# Antibody Fv variants against the nitrite reductase small subunit

The target is the small subunit of bacterial nitrite reductase (NADH).

Target sequence: MTLLHDIQIWTAACAYDRLLPCRGVGVLLPDGEQAALFRLDDGSVHAVGNIDPFSGAAVLSRGIVGDRGGRAVVQSPIKKQAFALDDGVCLDDPAVTVPVYATRITVDGVVEIGA

Starting Fv, with heavy (HC) and light (LC) chains each numbered sequentially: VH: QVQLVQSGAEVKKPGASVKVSCKAFGYISIRSYMHWVRQAPGQGLEWVGWINLYNGATRYAQKFQGRVTMTRDTSISTAYMELSRLRSDDTAVYYCARSRYRHGMYAPHYWGQGTMVTVSS VL: DIQMTQSPSSVSASVGDRVTIACQASQSANGFFNWYQQRPGKAPQLLIYKASTLQSGVPSRFSGSGSGTDFTLTINSLQPEDFATYYCQQLSGLTLTFGGGTKLEIK

Computed backbone of the complex, before any changes:
């Protein structure tokens, strides 16, 4: 089980019902960093850093959601590298990881990102 | 909040190896990079390499390729840098520096106090 | 390999002065460009990241600018605690490179 970093602030992102399966949404965090938020077909939500570390562009929310070896991934729209949504590891160059943020769904149906 | 504490000064002869440790204290960071940066007396900063603390993967500066090994032991929150076949020009203060999680590898932020390694015959 | 040319290598200035320090990279930084301050006998401290974003707790008299290959650090109205050595740093190809440093001394 991978431990996430300490959460200081929960940021409201969007209504869960507005987050389409296998589609990404960019979310601005309080410190000015950007998260990419995804809903998968099984209803789970995942948040990763939005910056593609190979290009430097904040584009992962526009990436293609897919599956590699049973792991949900997002593939960068620019450089094609795939990042696992569960631990942020780049499957094409495992030395590289992106941040992974905690997510929750409130009783009112709002997706929040913990950062 | 995060504090990095390094092992003590070392005096080595040419041809020997040195292993410097860097222990993290503070809130749990589940994934980040530990960089190693050295500074010879009176000189500038020189990047040695990084280790991905999540999976142990490494990247080294070309100058050190073949002589440096970086490892970590997650059970005790400690990273290590070992430099072999030491030469007198390896005399330097060696810093560990950890990125904030959200910055990935690109901004070493938390720095250890430094470990002086002196290589002399 | 990336080369980082930092200038000047040293500068003498008085409290209250404005100082500008420059770095040139041999390849574009793509937004992965940082500045560090190092006081004598201390570890470096992150000052500015992503070229222009001040790290928390850094006074507003510090500013960073630039893109591509040319970057500057400006210190307005120098204070006594600003006399230190400054380093630029780039990430490219998943590796880091530091500039040679600029020692800022009291006149």
């Amino acid at each position: 089980m991978t431990l996430l970093h300490d959460i200081q602030i929960w940021t409201a992102a969007c209504a869960y019902d507005r987050l389409l399966p296998c589609r990404g949404v960019g979310v601005l965090l309080p410190d000015g960093e950007q998260a990419a938020l995804f809903r998968l077909d099984d209803g789970s939500v995942h948040a990763v850093g939005n910056i593609d570390p190979f290009s430097g562009a904040a584009v992962l929310s526009r990436g293609i959601v897919g599956d590699r070896g049973g792991r949900a991934v997002v593939q960068s729209p620019i450089k094609k590298q795939a990042f696992a949504l569960d631990d942020g590891v780049c499957l094409d160059d495992p030395a590289v990881t992106v941040p992974v943020y905690a997510t929750r769904i409130t009783v009112d149906g709002v997706v929040e990102i913990g950062a | 909040q995060v504090q990095l504490v390094q092992s003590g000064a070392e005096v080595k002869k040419p041809g020997a190896s040195v292993k410097v440790s860097c222990k993290a204290f503070g809130y749990i960071s589940i994934r980040s990079y530990m960089h190693w940066v050295r500074q010879a007396p009176g000189q500038g900063l020189e990047w040695v390499g990084w280790i991905n603390l999540y999976n142990g993967a490494t990247r080294y500066a070309q100058k050190f390729q073949g002589r440096v090994t970086m490892t970590r032991d997650t059970s005790i929150s400690t990273a290590y840098m070992e430099l072999s076949r030491l030469r007198s020009d390896d005399t330097a203060v060696y810093y560990c520096a950890r990125s904030r999680y959200r910055h990935g590898m690109y901004a070493p932020h938390y720095w250890g106090q430094g470990t002086m390694v002196t290589v002399s015959s | 390999d990336i080369q980082m040319t930092q200038s000047p290598s040293s500068v003498s200035a008085s409290v209250g002065d404005r100082v500008t320090i420059a770095c040139q990279a041999s390849q574009s930084a793509n937004g992965f460009f940082n500045w560090y301050q190092q006081r004598p006998g201390k570890a470096p401290q992150l000052l500015i990241y992503k070229a222009s974003t001040l790290q928390s707790g850094v006074p507003s008299r510090f500013s960073g600018s630039g893109s591509g290959t040319d970057f500057t650090l400006t210190i307005n109205s120098l204070q006594p605690e600003d006399f230190a050595t400054y380093y630029c740093q780039q990430l490219s190809g998943l590796t880091l490179t530091f500039g040679g440093g600029t020692k800022l001394e009291i006149k």

Every structure here, and every effect of a change on binding, is computed rather than measured.

## 1. HC positions 103 and 105

The first variant changes H to S at HC position 103 and M to Y at HC position 105, both in CDR-H3. The histidine grazes target E33, and the methionine rests on target V96. The resulting complex is likely tighter than with the starting design, so this variant becomes the incumbent.

HC S103 hydrogen-bonds to target D31, which loses its salt bridge to HC R102. HC Y105 hydrogen-bonds to target T97 and lies along T97, V98 and P99, while HC Y106 gains a bond to that threonine's backbone. Tyrosine's ring and hydroxyl plausibly suit this partly polar loop, but neither change can be credited alone.

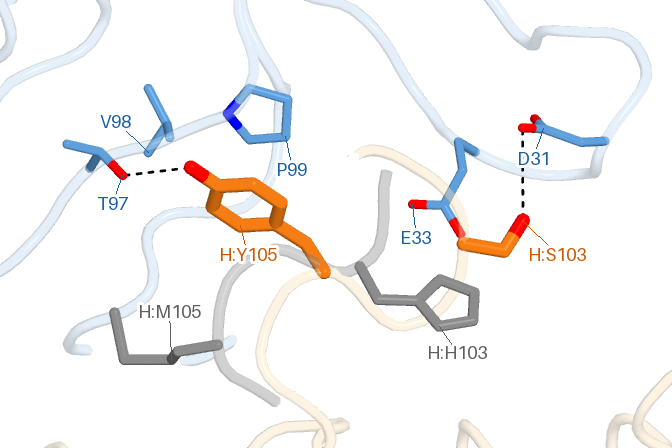
HC H103 to S and M105 to Y near target D31, E33 and T97 to P99, with the old binder overlaid on the new pose (old side chains gray, new orange, target blue). Here and below, any dashes link polar atoms that lie close in one sampled model; the text follows the consensus of the predictions, so the two can differ.

## 2. LC position 32

The change is F to L at LC position 32, whose ring covers target I51, P53 and G56. Probably, this leaves the Fv binding less tightly, and the incumbent stays.

Leucine reaches only target G56, the pose shifts, and HC Y54 loses target D87 and V89. This nonpolar patch seems to need the broader ring.

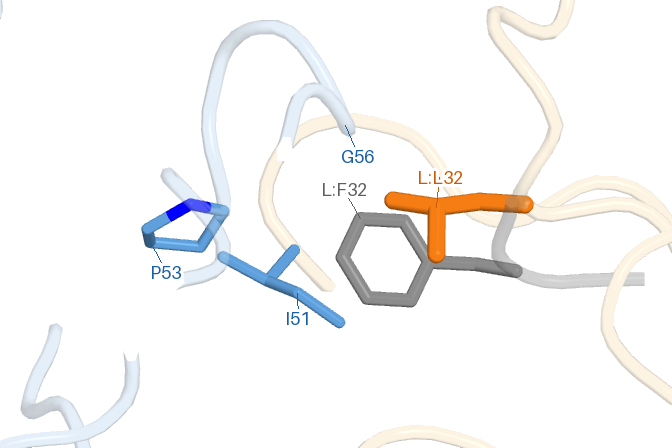
LC F32 to L beside target I51, P53 and G56.

## 3. HC position 59

Changing R to E at HC position 59 replaces a CDR-H2 arginine that forms a salt bridge with target D93. Predicted binding is greatly weakened relative to the incumbent, and the change is dropped.

No reliable pose emerges, so new contacts cannot be read. The likely cause is the loss of the charge pair, compounded by placing one carboxylate opposite another.

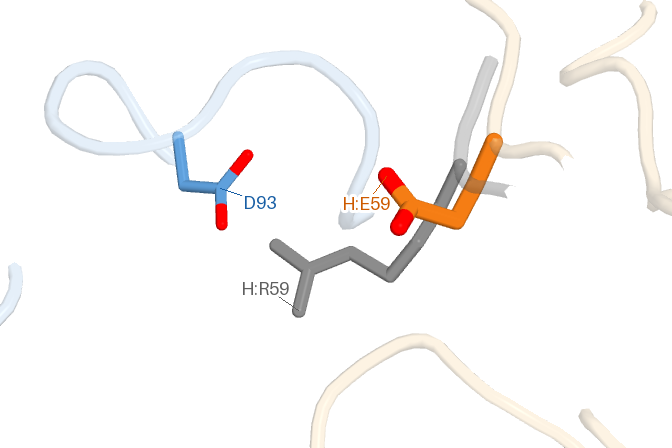
HC R59 to E, shown with target D93.

## 4. LC positions 30 and 94

This variant combines N to D at LC position 30 with L to G at LC position 94. The asparagine touches target S55 and G56, bonding to the S55 backbone, and the leucine sits against target P53, F54 and V96. With these changes, the Fv is expected to bind far less strongly, so neither is kept.

LC D30 only brushes the old partners, LC G94 makes no lasting contact, and the pose moves. Either the missing hydrogen bond or the lost hydrophobic packing could be responsible.

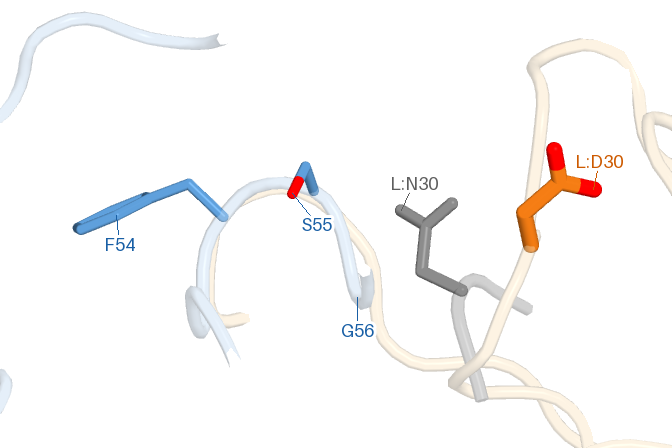
LC N30 to D near target F54, S55 and G56.

## 5. LC position 31

Next comes G to F at LC position 31, a CDR-L1 site with no stable target contact. The change leaves the modelled hold on the target tighter, and this variant becomes the incumbent.

The new ring settles against target I51 and A58, while HC Y27 loses contact with target L4. Phenylalanine probably buries nonpolar surface that glycine cannot reach.

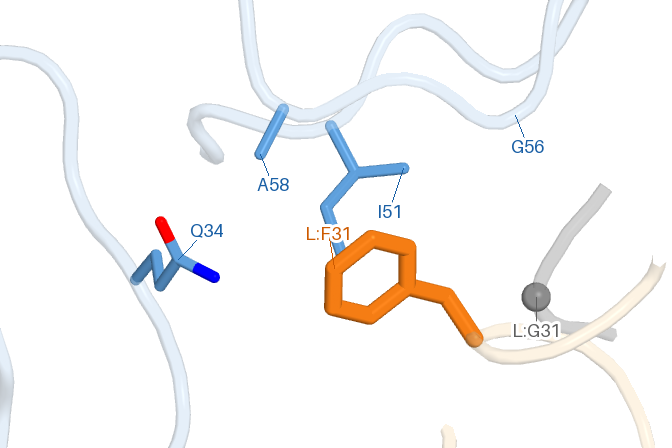
LC G31 to F among target Q34, I51, G56 and A58.

## 6. LC position 91

This variant changes L to F at LC position 91 in CDR-L3, where the leucine has no consistent target partner. The complex is likely much looser than with the incumbent, so leucine stays.

The ring merely skims target P53. The pose shifts, breaking the hydrogen bonds from HC S103 to target D31 and from HC Y105 to target T97. Added bulk here may displace the neighboring CDR-H3.

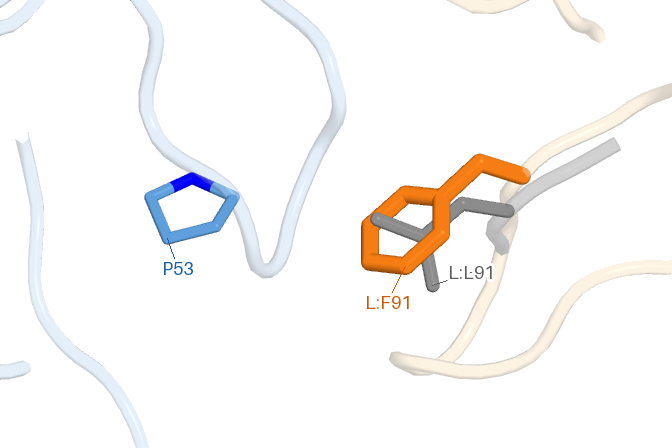
LC L91 to F beside target P53.

## 7. HC position 105

The change is Y to W at HC position 105, where tyrosine bonds to target T97 and lines T97, V98 and P99. The Fv is predicted to bind far less tightly, and the incumbent stands.

In a shifted pose, tryptophan instead contacts target P53 and V96 and bonds to the P53 backbone. HC Y101 also lets go of target V100. Tyrosine apparently fits the target's T97 stretch in a way that neither methionine nor tryptophan does.

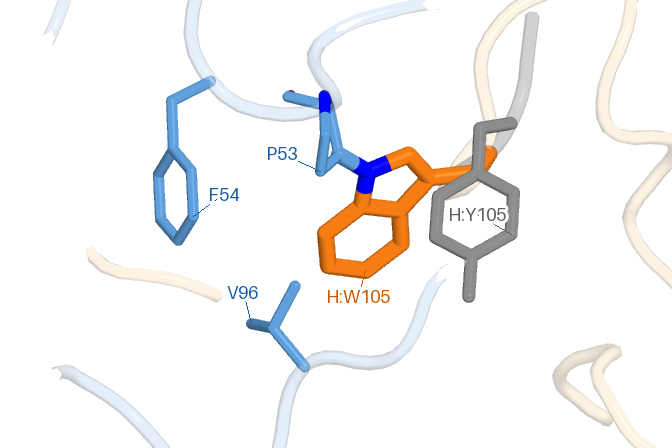
HC Y105 to W near target P53, F54 and V96, with the old binder overlaid on the new pose.

## 8. HC positions 59 and 106

Here R to N at HC position 59 accompanies Y to F at HC position 106. The arginine pairs with target D93, and the tyrosine touches target P53 and bonds to the T97 backbone. The computed verdict is much weaker binding, and both changes are discarded.

HC N59 finds no steady partner, HC F106 rests on target P53 and V96, and the pose moves. Each change removes a polar link, so the blame cannot be divided, although variant 3 also suggests that the arginine matters.

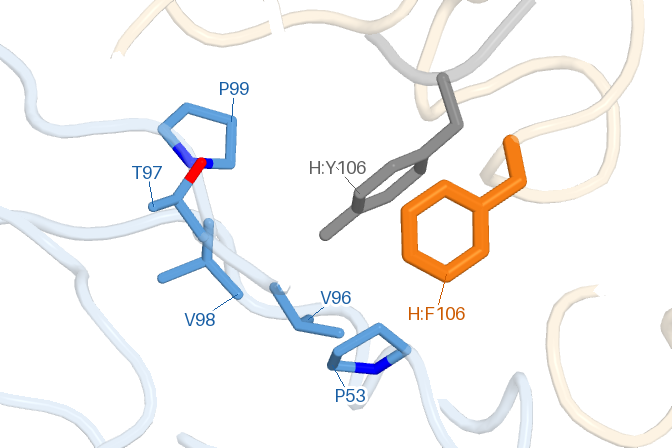
HC Y106 to F with target P53 and V96 to P99.

## 9. HC position 52

Changing N to S at HC position 52 replaces an amide that hydrogen-bonds to target T97 and the A95 backbone. If the Fv carries this change, it is expected to bind much less strongly, so asparagine is retained.

The variant cannot be placed on the target with confidence. Serine is shorter and has a single hydroxyl, so it probably cannot bridge both partners.

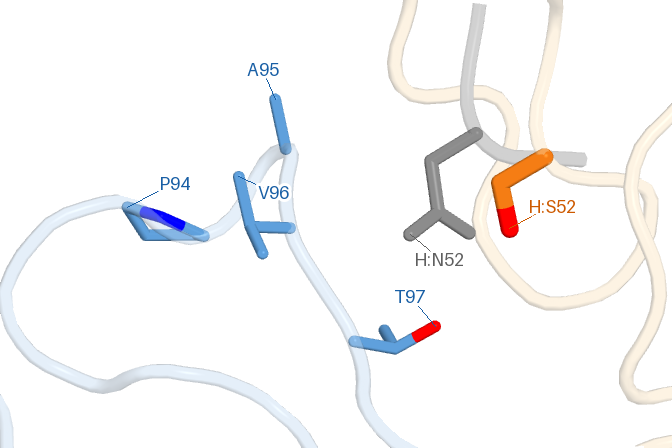
HC N52 to S, shown with target P94 to T97.

## 10. HC position 57

The change is A to G at HC position 57, where alanine lies against target P94 and A95. It leaves the predicted hold tighter, making this variant the incumbent.

Glycine scarcely meets target A95, and HC W50 now packs there. Several contacts lapse, including the bonds from HC Y33 to target A95 and from HC S103 to target D31. Removing the methyl may make room for the tryptophan, but the contacts do not clearly explain the gain.

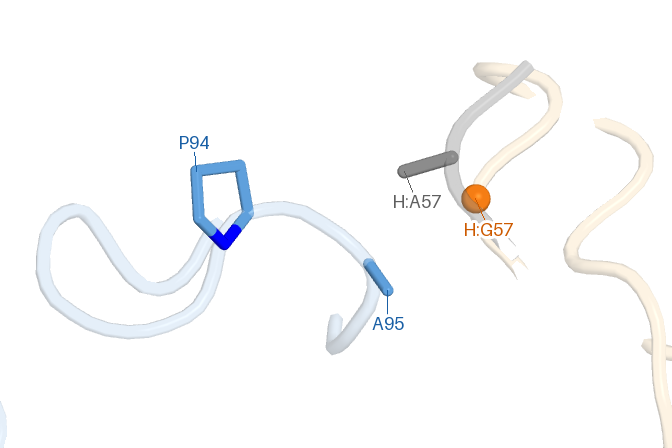
HC A57 to G beside target P94 and A95.

## 11. HC position 33 and LC position 31

This variant pairs Y to H at HC position 33 with F to D at LC position 31. The tyrosine bonds to the target T97 backbone, and the phenylalanine covers target I51 and A58. The complex is likely far looser, and the incumbent remains.

Neither new residue keeps a stable contact, the pose shifts, and HC Y105 loses target T97, V98 and P99. Histidine may be too short and aspartate too polar, but their effects are not separated.

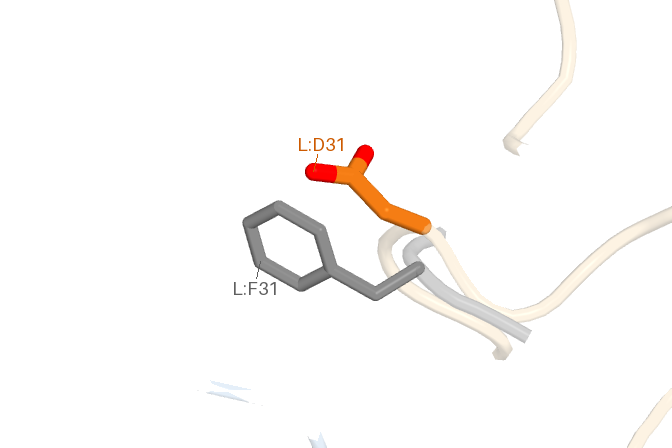
LC F31 to D, with the old binder overlaid on the new pose and no target residue in view.

## 12. HC position 33

Now Y to K at HC position 33 is the only change, again replacing the tyrosine bonded to the target T97 backbone. Probably, this leaves the Fv binding much less tightly, so it is not adopted.

Lysine does not engage the target steadily. LC F31 also loses target A58, and LC F32 loses target P53. Like histidine, lysine seems unable to stand in for a hydroxyl held in place by a rigid ring.

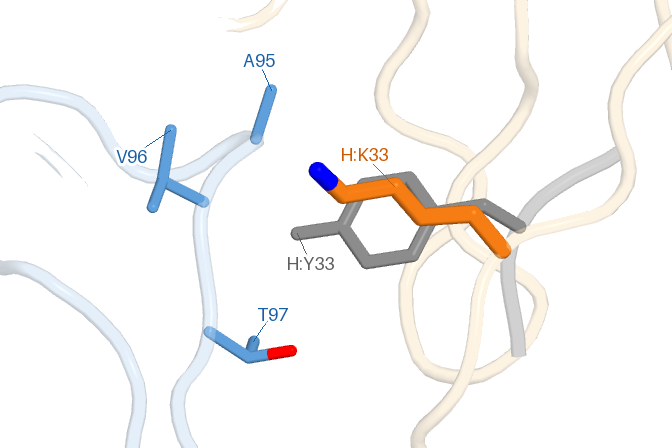
HC Y33 to K near target A95, V96 and T97.

## 13. HC position 102

The change is R to Y at HC position 102, where arginine lightly touches target E33 and A115. Binding is predicted to weaken, and the incumbent is kept.

Tyrosine packs against target E33, Y101 and A115, but HC Y105 loses target T97, V98 and P99. The new packing appears to come at the expense of more valuable contacts.

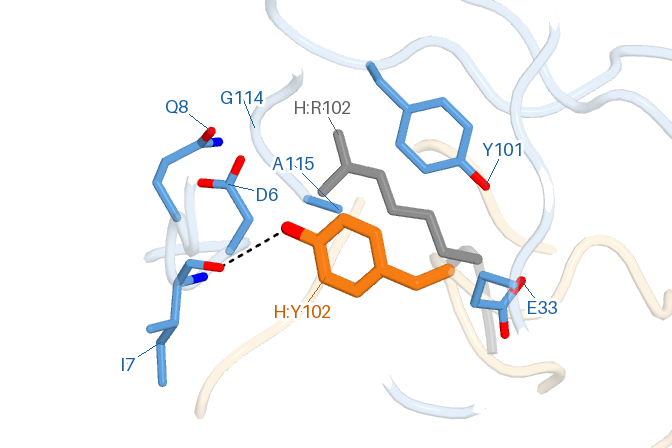
HC R102 to Y among target residues including E33, Y101 and A115.

## 14. LC positions 49 and 94

This variant changes Y to H at LC position 49 and L to W at LC position 94. The framework tyrosine has no regular target contact, while the leucine meets target P53, F54 and V96. So changed, the Fv is expected to bind far less strongly, and neither change is carried forward.

LC H49 also lacks a steady partner, and LC W94 keeps those of the leucine. However, HC Y105 loses target T97 and V98, and LC F31 loses target A58. Tryptophan may crowd the interface, or histidine may support CDR-H3 less well.

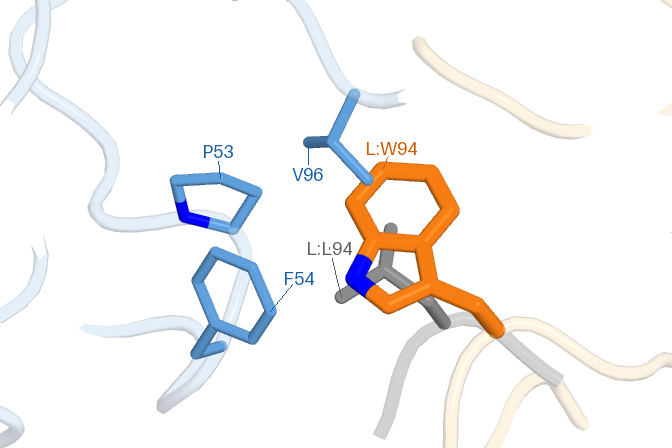
LC L94 to W beside target P53, F54 and V96.

## The resulting design

The best design is variant 10, which has a confidently modelled interface and is predicted to bind far better than the start. It carries A to G at HC position 57, H to S at HC position 103, M to Y at HC position 105 and G to F at LC position 31.

Final sequence: VH: QVQLVQSGAEVKKPGASVKVSCKAFGYISIRSYMHWVRQAPGQGLEWVGWINLYNGGTRYAQKFQGRVTMTRDTSISTAYMELSRLRSDDTAVYYCARSRYRSGYYAPHYWGQGTMVTVSS VL: DIQMTQSPSSVSASVGDRVTIACQASQSANFFFNWYQQRPGKAPQLLIYKASTLQSGVPSRFSGSGSGTDFTLTINSLQPEDFATYYCQQLSGLTLTFGGGTKLEIK

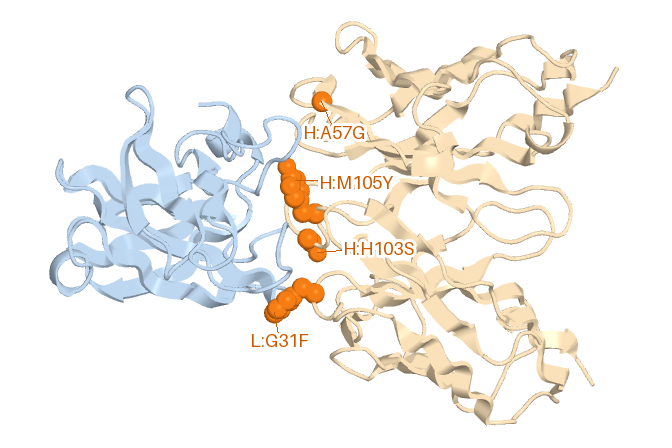
The whole final complex, with the target pale blue, the binder pale orange and side chains that differ from the start as orange spheres.

## What this target wants

Along the target loop from D93 to P99, the predictions favor precisely placed polar groups: arginine at HC 59 for the salt bridge, asparagine at HC 52, and tyrosines at HC 33 and 105 for hydrogen bonds to target T97. Glycine is preferred to alanine at HC 57. On the nonpolar patch from target I51 to A58, they favor phenylalanines at LC 31 and 32. Leucine at LC 94 also looks suitable, though that evidence comes only from paired changes.

The predictions argue against an acid facing target D93, shorter hydrogen-bonding side chains, and extra bulk at LC 91 or HC 105. They also disfavor adding contacts elsewhere when doing so pulls HC Y105 away from target T97.